# Side-chain swaps in an antibody Fv against a Paenibacillus DUF7662 domain-containing protein

Target, the DUF7662 domain-containing protein: MNDYKPLGRYLFGQSKQTVTLTFEEVERILGFKLPPSATMQPHWWSNTILDSSSQSIAWLKAFWRVSRVELGQRKRVTFVRSEIA

Starting Fv: VH: EVQLLESGGGLVQPGGSLRLSCAASGFTFSSYLMSWVRQAPGKGLEWVSSISPDSSLIYYADSVKGRFTISRDNSKNTLYLQMNSLRAEDTAVYYCARGRSLRDYSPNVLGVWGQGTTVTVSS VL: QAVLTQPASLSASPGASASLTCTLRSGGNVRYIGIYWYQQKPGSPPQYLLRYNSDSDKQQGSGVPSRFSGSKDASANAGILLISGLQSEDEADYYCMIFDVISFVFGGGTKLTVL

Predicted starting complex, target first:
Amino acid sequence: MNDYKPLGRYLFGQSKQTVTLTFEEVERILGFKLPPSATMQPHWWSNTILDSSSQSIAWLKAFWRVSRVELGQRKRVTFVRSEIA
Amino acid sequence: EVQLLESGGGLVQPGGSLRLSCAASGFTFSSYLMSWVRQAPGKGLEWVSSISPDSSLIYYADSVKGRFTISRDNSKNTLYLQMNSLRAEDTAVYYCARGRSLRDYSPNVLGVWGQGTTVTVSS
Amino acid sequence: QAVLTQPASLSASPGASASLTCTLRSGGNVRYIGIYWYQQKPGSPPQYLLRYNSDSDKQQGSGVPSRFSGSKDASANAGILLISGLQSEDEADYYCMIFDVISFVFGGGTKLTVL
């Protein structure tokens, strides 16, 4: 099972209010390739925790939220600091 | 001046309970993640538990999960740690520490510490 | 769970520099993780020294002398606390710490002796 905690560790350490990462940058932070669903389906990045294995735990519990996902050529995700987790 | 003052430590037998308090002053307590960190005699620092400003996110170290309960009362600027089923390995100085502010995005994580309160668990 | 390893002790002479390492044994690449440093003198609570993420994203604790600085050694997967111009009052225990999503993780600490 993939461990997305490295993304949460990264975001927590950022002093900016908005962070935009390419999927390649996310993969470098994670140390593994994103699953096809992450690169093909925007809802993979939803700010919803369904169970203890949800990838969104990594950014939500670091006090960040996904604000934007760009598939296609840009292949980027934008996080914003959350005032409420 | 920002201050944190712990109280409620003491001597207790194994299996007993204690409730620690941390009185905060000099800052907007309700805006900060708060933590308990402990240090056994002659040992290093061990994170115990953290609680978000609105109490919606609560985290525990595996060593205390199920036995300790962190809470806060923002109207009284006070952080609490209820410790049940105490064991000898829980013997430590317990520090209250101020974590990240979610409102002003301060990078000072665990930037302010109290003086600590001593918990001794022995037969 | 992330693990931080620090050498138990280090000695250095007054006026010299000390380089305290904090090795991330598991939990990812130190390049992408903010490292927090704390100083603790005998009988006192820990005090925040600094946070280092990168040269463009770092923060000195209030009142902490500029001779304390942070860096990272990517080849060793380690954070580094550099103390230059060592003074006798720098003799203390030093802890590194990271955020690990559902926890904070401390290293075991390094006792710095200034001889």
């Amino acid at each position: 099972m993939n461990d997305y905690k490295p993304l949460g560790r990264y975001l927590f350490g950022q002093s900016k209010q908005t962070v935009t990462l390419t999927f390649e940058e996310v993969e470098r932070i994670l140390g593994f390739k994103l699953p096809p669903s992450a690169t093909m389906q925007p809802h993979w990045w939803s700010n919803t925790i369904l169970d203890s294995s949800s990838q969104s735990i990594a950014w939500l519990k670091a006090f960040w939220r996904v604000s934007r996902v760009e598939l296609g050529q840009r292949k980027r995700v934008t996080f914003v600091r959350s005032e409420i987790a | 001046e920002v201050q944190l003052l712990e109280s409620g430590g003491g001597l207790v037998q194994p299996g007993g309970s204690l409730r620690l308090s941390c009185a905060a002053s000099g800052f907007t307590f309700s805006s900060y993640l708060m933590s308990w960190v402990r240090q056994a005699p002659g040992k290093g620092l061990e994170w115990v538990s953290s609680i978000s400003p609105d109490s919606s996110l609560i985290y525990y170290a595996d060593s205390v999960k199920g036995r300790f309960t962190i809470s806060r009362d923002n109207s009284k600027n006070t952080l609490y740690l209820q410790m049940n089923s105490l064991r000898a390995e829980d013997t430590a100085v317990y520090y209250c520490a101020r974590g990240r502010s979610l409102r002003d995005y301060s990078p000072n994580v665990l930037g302010v510490w109290g003086q600590g309160t001593t918990v001794t668990v022995s037969s | 769970q992330a693990v931080l390893t620090q050498p138990a002790s280090l000695s250095a002479s007054p006026g010299a520099s000390a380089s305290l390492t904090c090795t991330l044994r598991s939990g990812g690449n130190v390049r992408y993780i903010g490292i927090y440093w704390y100083q603790q003198k005998p009988g006192s609570p820990p005090q925040y020294l600094l946070r280092y993420n990168s040269d463009s994203d770092k923060q000195q604790g209030s009142g902490v002398p500029s001779r304390f600085s942070g860096s990272k050694d990517a080849s060793a997967n380690a954070g580094i606390l550099l103390i230059s111009g060592l003074q006798s009052e720098d003799e203390a225990d030093y802890y590194c710490m990271i955020f690990d999503v559902i926890s904070f993780v401390f290293g075991g600490g390094t006792k710095l002796t200034v001889l």

The site spans helical residues of the target, including Lys5, Arg9, Phe12 and Lys61, along with loop residues such as Phe63 and a strand residue, Arg81. Binder residues carry the prefix VH or VL, and unprefixed residues are the target's. Numbering is sequential along each chain. All structures and binding outcomes here are computed rather than measured.

## CDR-H3, CDR-L3 and CDR-L1

The first mutant combines VH Y105Q and VL V101W. In the starting design, VH Tyr105 contacts Gln17, and VL Val101 lies against Lys5 and Gly8. The pair yields a binder predicted to grip the target far less firmly, so the starting design remains the current lead. The glutamine keeps Gln17, while the tryptophan trades Gly8 for Ile57 and Ala58, and VH Arg100 loses Phe12. Tryptophan may be too bulky to sit near Gly8, although either swap could be responsible.

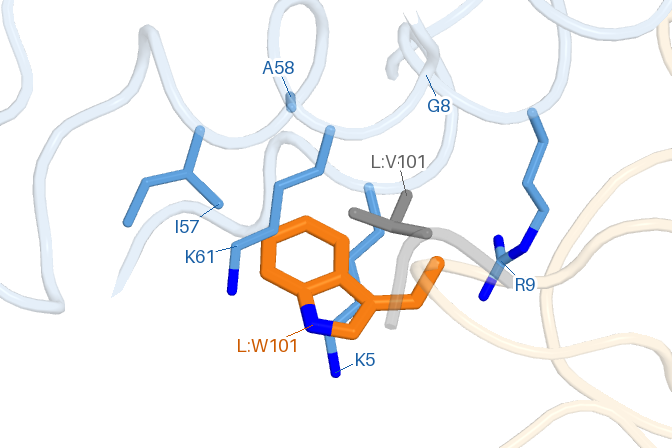
VL V101W with Lys5, Gly8, Ile57 and Ala58, showing the old side chain in gray, the new one in orange and the target in blue. Here and below, any dashes link polar atoms that lie close in one sampled model; the description keeps to bonds found in a majority of the models.

VL G28F replaces a CDR-L1 glycine that only grazes Arg9. In silico, it looks like a large upgrade, and it becomes the current lead. The ring rests against Arg9 and VH Leu102 gains contact with Glu83, although the backbone hydrogen bond from VL Gly27 to Arg9 disappears. An aromatic face probably gives the arginine a broad surface that glycine cannot supply.

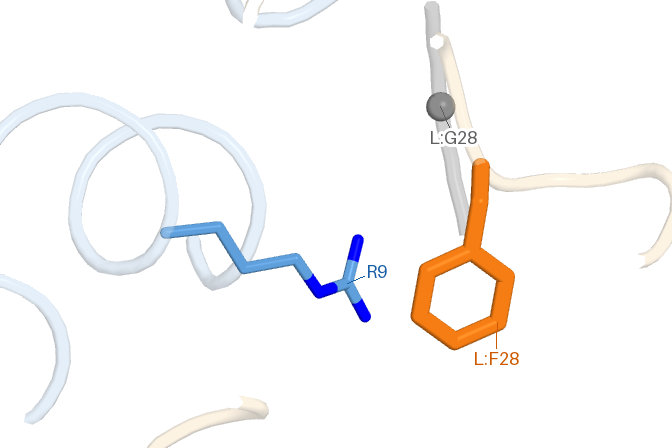
VL G28F beside Arg9.

VH L102S and VL F99L alter a CDR-H3 leucine touching Glu83 and a CDR-L3 phenylalanine touching Phe12 and Ala62. Together they greatly weaken predicted binding and are dropped. The mutant cannot be placed reliably on the target, so no contacts are available to explain the loss.

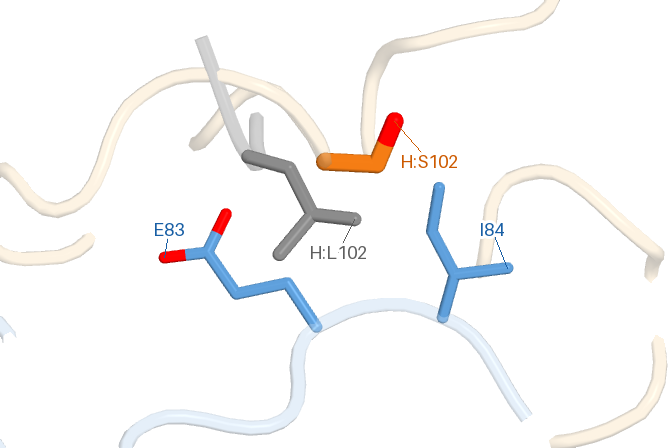
VH L102S near Glu83 and Ile84, with the mutant overlaid on the earlier design's pose.

## CDR-H2 and the target's C-terminal end

VH D54S changes an aspartate at the edge of Ile84. We expect binding on par with that of the current lead, which is retained. The serine brushes Ala85, and VH Ser56 gains a hydrogen bond to the Ala85 backbone. This peripheral bond seems to add little.

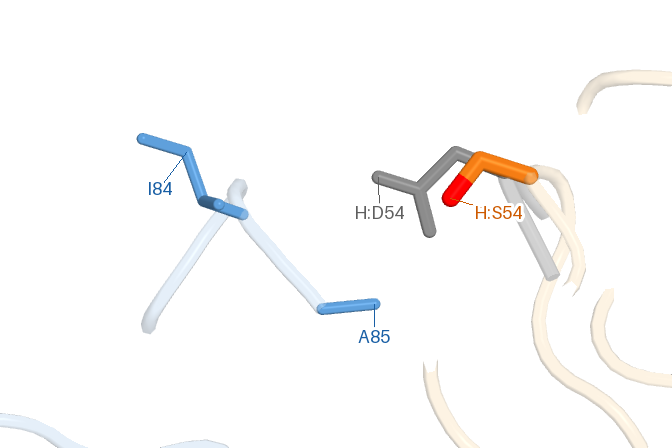
VH D54S near Ile84 and Ala85.

## Around Phe12 and Arg9

VH R100S is paired with VL F99L. The CDR-H3 arginine touches Phe12 and lies near the like-charged Arg81, while the phenylalanine meets Phe12 and Ala62. Compared with the current lead, the pair produces far looser predicted binding and is set aside. Again, no dependable binding geometry emerges. Suspicion falls on the recurring VL F99L, though it is not tested alone.

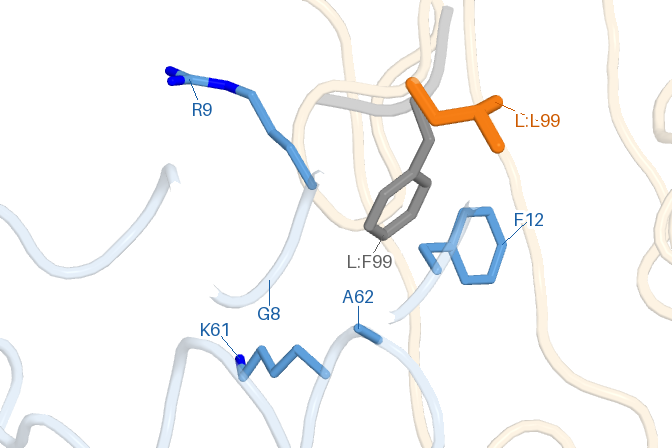
VL F99L among Gly8, Arg9, Phe12, Lys61 and Ala62.

VL F28D and VL V101Y replace the ring against Arg9 and the valine against Lys5 and Gly8. Following these swaps, the modelled complex shows severely impaired binding, and neither is kept. The aspartate forms a salt bridge with Arg9, but VL Arg25 now brings a positive charge close to that arginine. The tyrosine touches Lys5 and Ile57 and, like the earlier tryptophan, loses Gly8. Lost aromatic contact, excess bulk at VL position 101, or both may account for the drop.

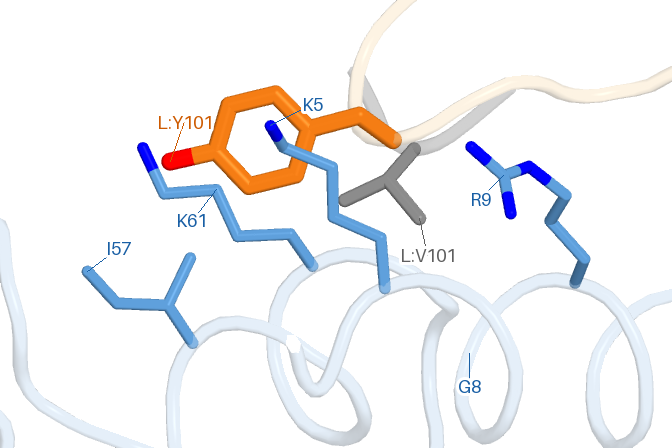
VL V101Y with Lys5, Gly8, Arg9, Ile57 and Lys61.

VH R100F changes the arginine beside Phe12 and Arg81, and VL I102D changes a CDR-L3 isoleucine touching Lys61. The resulting binder is predicted to grip more firmly and becomes the current lead. VH Phe100 contacts both Phe12 and Phe63, while VL Asp102 forms a salt bridge with Lys5. Either could help, since one exchanges likely repulsion for aromatic contact and the other complements a positive charge.

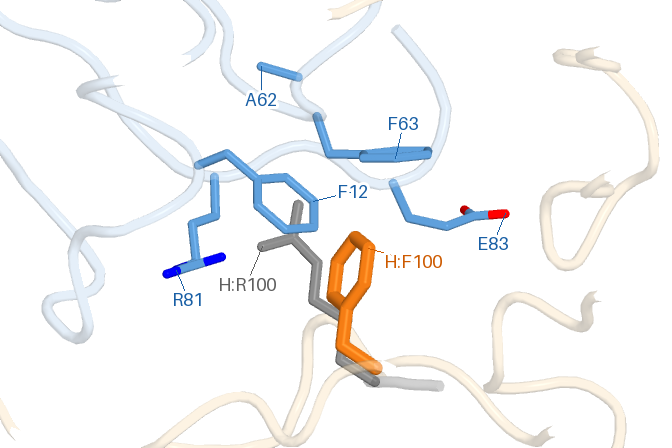
VH R100F with Phe12, Phe63 and Arg81.

VL F28R removes the ring at Arg9, and VL R51I removes a framework arginine that hydrogen-bonds to the Gly13 backbone. Computationally, this looks like a downgrade, and the current lead stands. VL Arg28 still touches Arg9 but places like charges together. VL Ile51 contacts Gly13, with VL Asn53 now supplying a hydrogen bond to that backbone. Repulsion at Arg9 is a plausible cause, though the swaps are not separated.

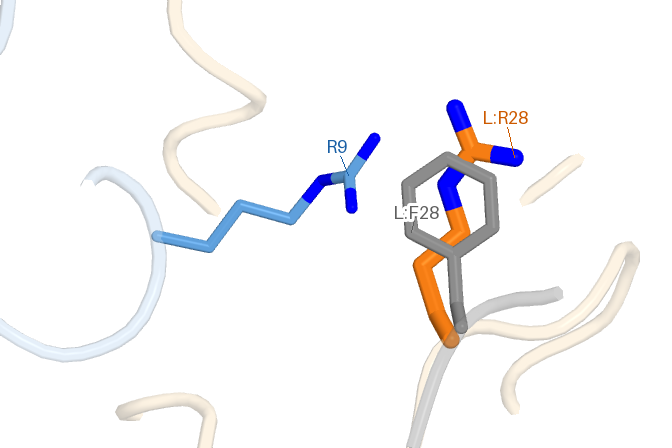
VL F28R beside Arg9.

## Phe63 and its surroundings

VH L57I in CDR-H2 and VH P107N in CDR-H3 alter residues touching Phe63 and Ser15, respectively. They leave predicted binding about as it is and are not adopted. Isoleucine preserves the Phe63 contact, while asparagine only skims Phe12, Gln14, Ser15 and Arg81. Either aliphatic side chain appears adequate at VH position 57.

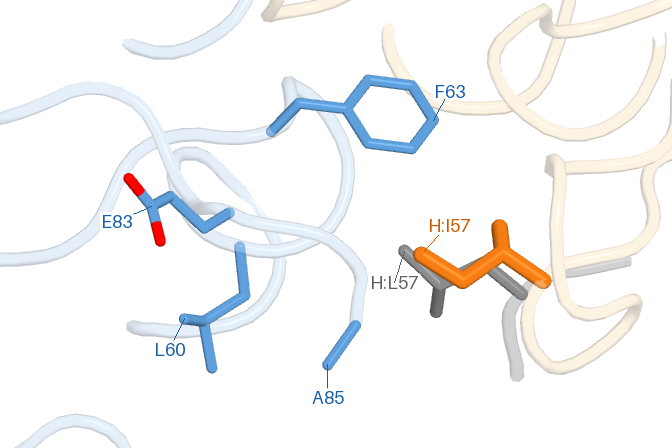
VH L57I with Leu60, Phe63, Glu83 and Ala85.

The next mutant joins VH L57I, at Phe63, with VL F99L, at Phe12 and Ala62. Its binding is expected to be far weaker than the current lead's, and it is discarded. Isoleucine again keeps Phe63, but VL Leu99 retains only Phe12. VH Val109, VL Tyr36 and VL Phe104 all lose contact with Phe12. Because VH L57I is tolerated in the preceding mutant, VL F99L is the likely cause, suggesting that the original ring organizes the cluster around Phe12.

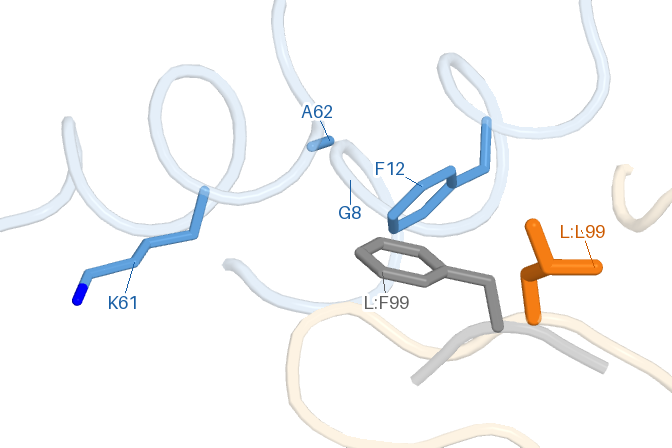
VL F99L with Gly8, Phe12, Lys61 and Ala62.

VH D54S returns on the current lead, where the aspartate still grazes Ile84. It produces roughly equivalent computed binding and is not kept. This time the serine hydrogen-bonds to Glu83, as do VH Ser52 and VH Ser56. These bonds may merely replace ones otherwise made with water.

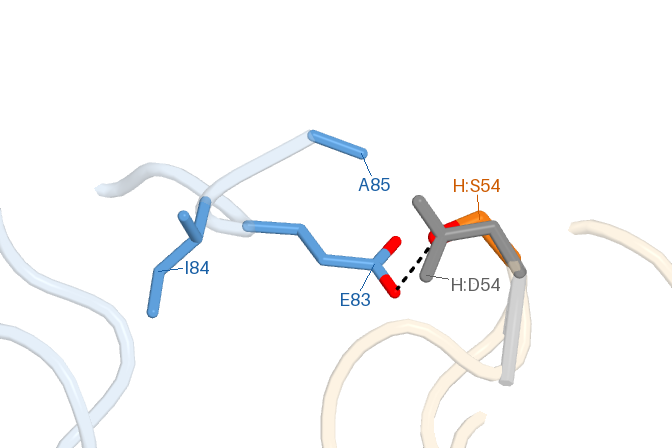
VH D54S near Glu83, Ile84 and Ala85.

VH L102V shortens the CDR-H3 leucine lying against Glu83. After the swap, the modelled complex shows essentially unchanged binding, and leucine stays. Valine makes only glancing contact with Gln17, Phe63 and Arg81 through Glu83, so a close fit here seems dispensable.

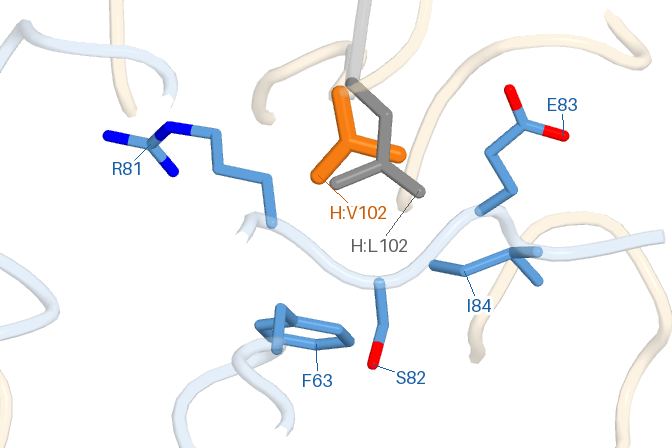
VH L102V with Phe63, Arg81, Ser82, Glu83 and Ile84.

## The helix bearing Arg9, Phe12 and Gly13

VL G34A enlarges a CDR-L1 glycine that scarcely reaches Gly13, and VL F104W enlarges a CDR-L3 ring touching Phe12. They yield a binder with a firmer predicted grip, which becomes the current lead. Alanine settles against Gly13, and tryptophan spans Phe12 and Phe63. VL Asp102 also gains a salt bridge with Lys61, and VH Asp54 meets Ala85. Better filling of the interface probably explains the gain, but neither swap can be credited alone.

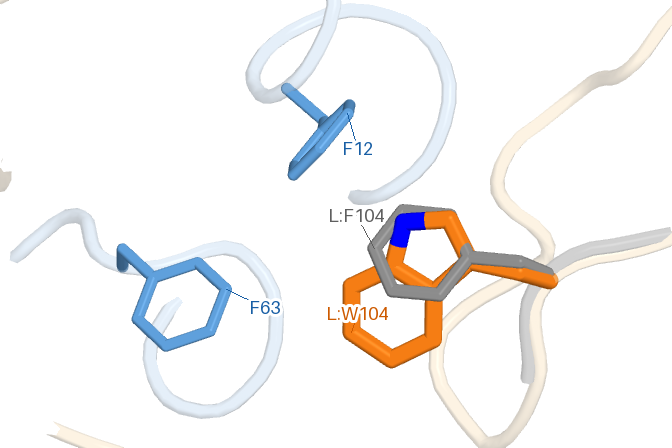
VL F104W with Phe12 and Phe63.

VH R103G removes a CDR-H3 side chain that brushes Ala85, while VL I33M alters a CDR-L1 contact with Arg9. In silico, the pair looks like a wash and is not carried forward. The glycine has no persistent target contact, methionine maintains contact with Arg9, and VH Tyr105 loses Arg81. The arginine seems to contribute little, and methionine apparently substitutes for isoleucine.

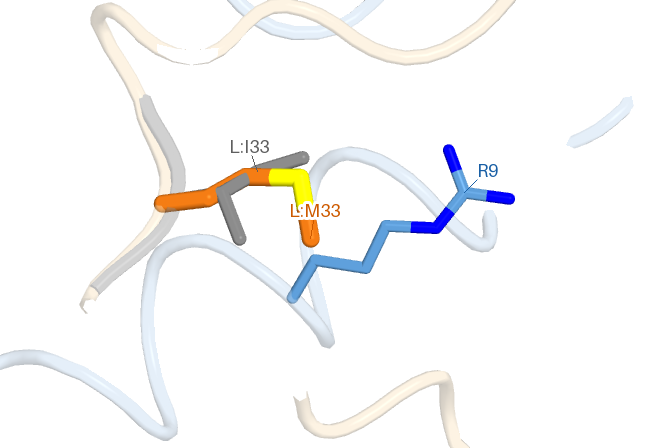
VL I33M beside Arg9.

## The rim and the Phe12–Gly13 surface

VH D54R replaces an aspartate that touches Ala85 and shares a backbone hydrogen bond with it. VL Y32D accompanies it, replacing a CDR-L1 tyrosine against Tyr10, Arg28 and Ile29. Expected binding is on par with that of the current lead, which stays. VH Arg54 forms a salt bridge with Glu83, which also gains hydrogen bonds from VH Ser52 and VH Ser56. VL Asp32 pairs with Arg28 and keeps Tyr10 but loses Ile29, while VH Tyr105 loses Arg81. The polar gains may simply offset the lost packing.

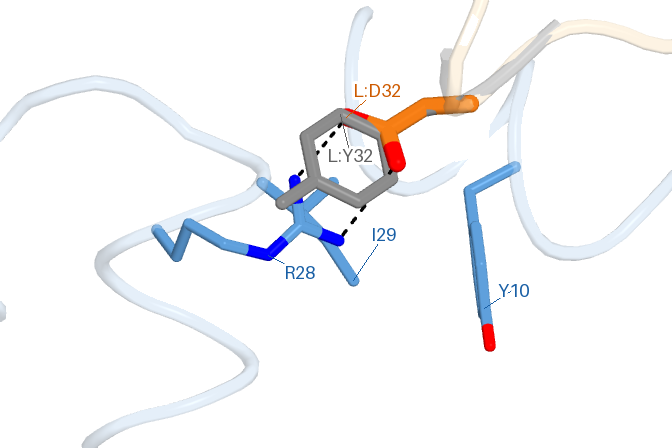
VL Y32D with Tyr10, Arg28 and Ile29.

VH V109Y changes a CDR-H3 valine touching Phe12, and VL R51E reverses the charge of the arginine bonded to the Gly13 backbone. They produce about equivalent predicted binding and are not adopted. Tyrosine keeps the Phe12 contact, while glutamate loses the hydrogen bond and hardly reaches Gly13. Both positions may be tolerant, or their effects may cancel.

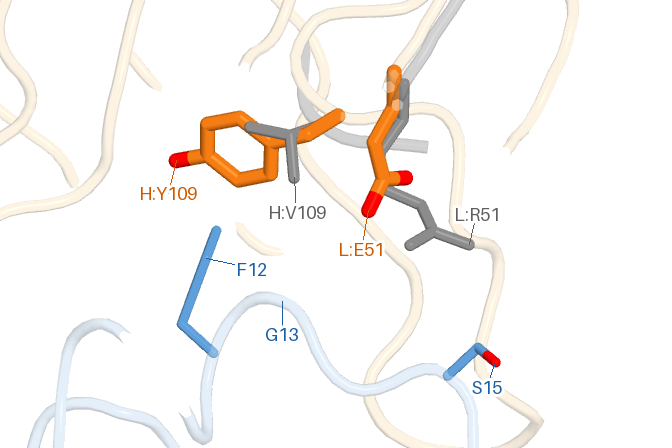
VL R51E and VH V109Y with Phe12, Gly13 and Ser15.

## The whole interface

The best design overall carries VH R100F with VL G28F, G34A, I102D and F104W. It is predicted to bind far better than the starting design, and its interface is modelled with confidence.

Final Fv: VH: EVQLLESGGGLVQPGGSLRLSCAASGFTFSSYLMSWVRQAPGKGLEWVSSISPDSSLIYYADSVKGRFTISRDNSKNTLYLQMNSLRAEDTAVYYCARGFSLRDYSPNVLGVWGQGTTVTVSS VL: QAVLTQPASLSASPGASASLTCTLRSGFNVRYIAIYWYQQKPGSPPQYLLRYNSDSDKQQGSGVPSRFSGSKDASANAGILLISGLQSEDEADYYCMIFDVDSWVFGGGTKLTVL

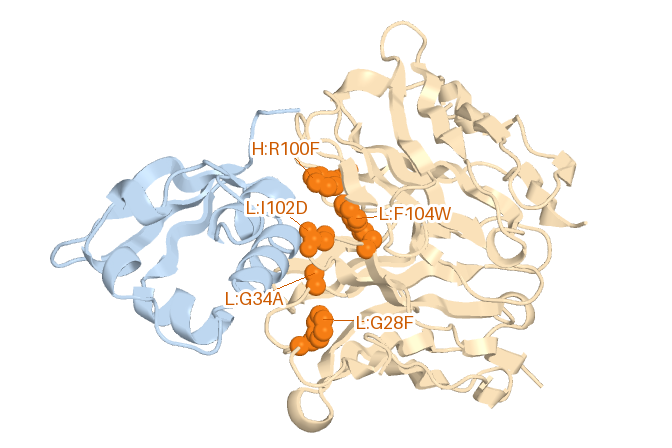
The final complex, with the target in pale blue, the binder in pale orange and side chains that differ from the start as orange spheres.

The predictions favor an aromatic cluster around Phe12 and Phe63, built from VL Phe99, VL Trp104 and VH Phe100 and bordered by hydrophobic residues such as VH Leu33 and VH Leu57. They also favor an aromatic ring at VL position 28 against Arg9, the only gain traced to a single swap. The preferred design places acidic side chains opposite the target's positive charges, with VL Asp100 at Arg9 and VL Asp102 at Lys5 and Lys61. Compact side chains, VL Val101 and VL Ala34, fit against Gly8 and Gly13.

Judging from paired swaps, the predictions disfavor leucine at VL position 99, large aromatics at VL position 101 and either charge at VL position 28. Extra hydrogen bonds or salt bridges at the rim, near Glu83 and Arg28, bring no clear predicted benefit.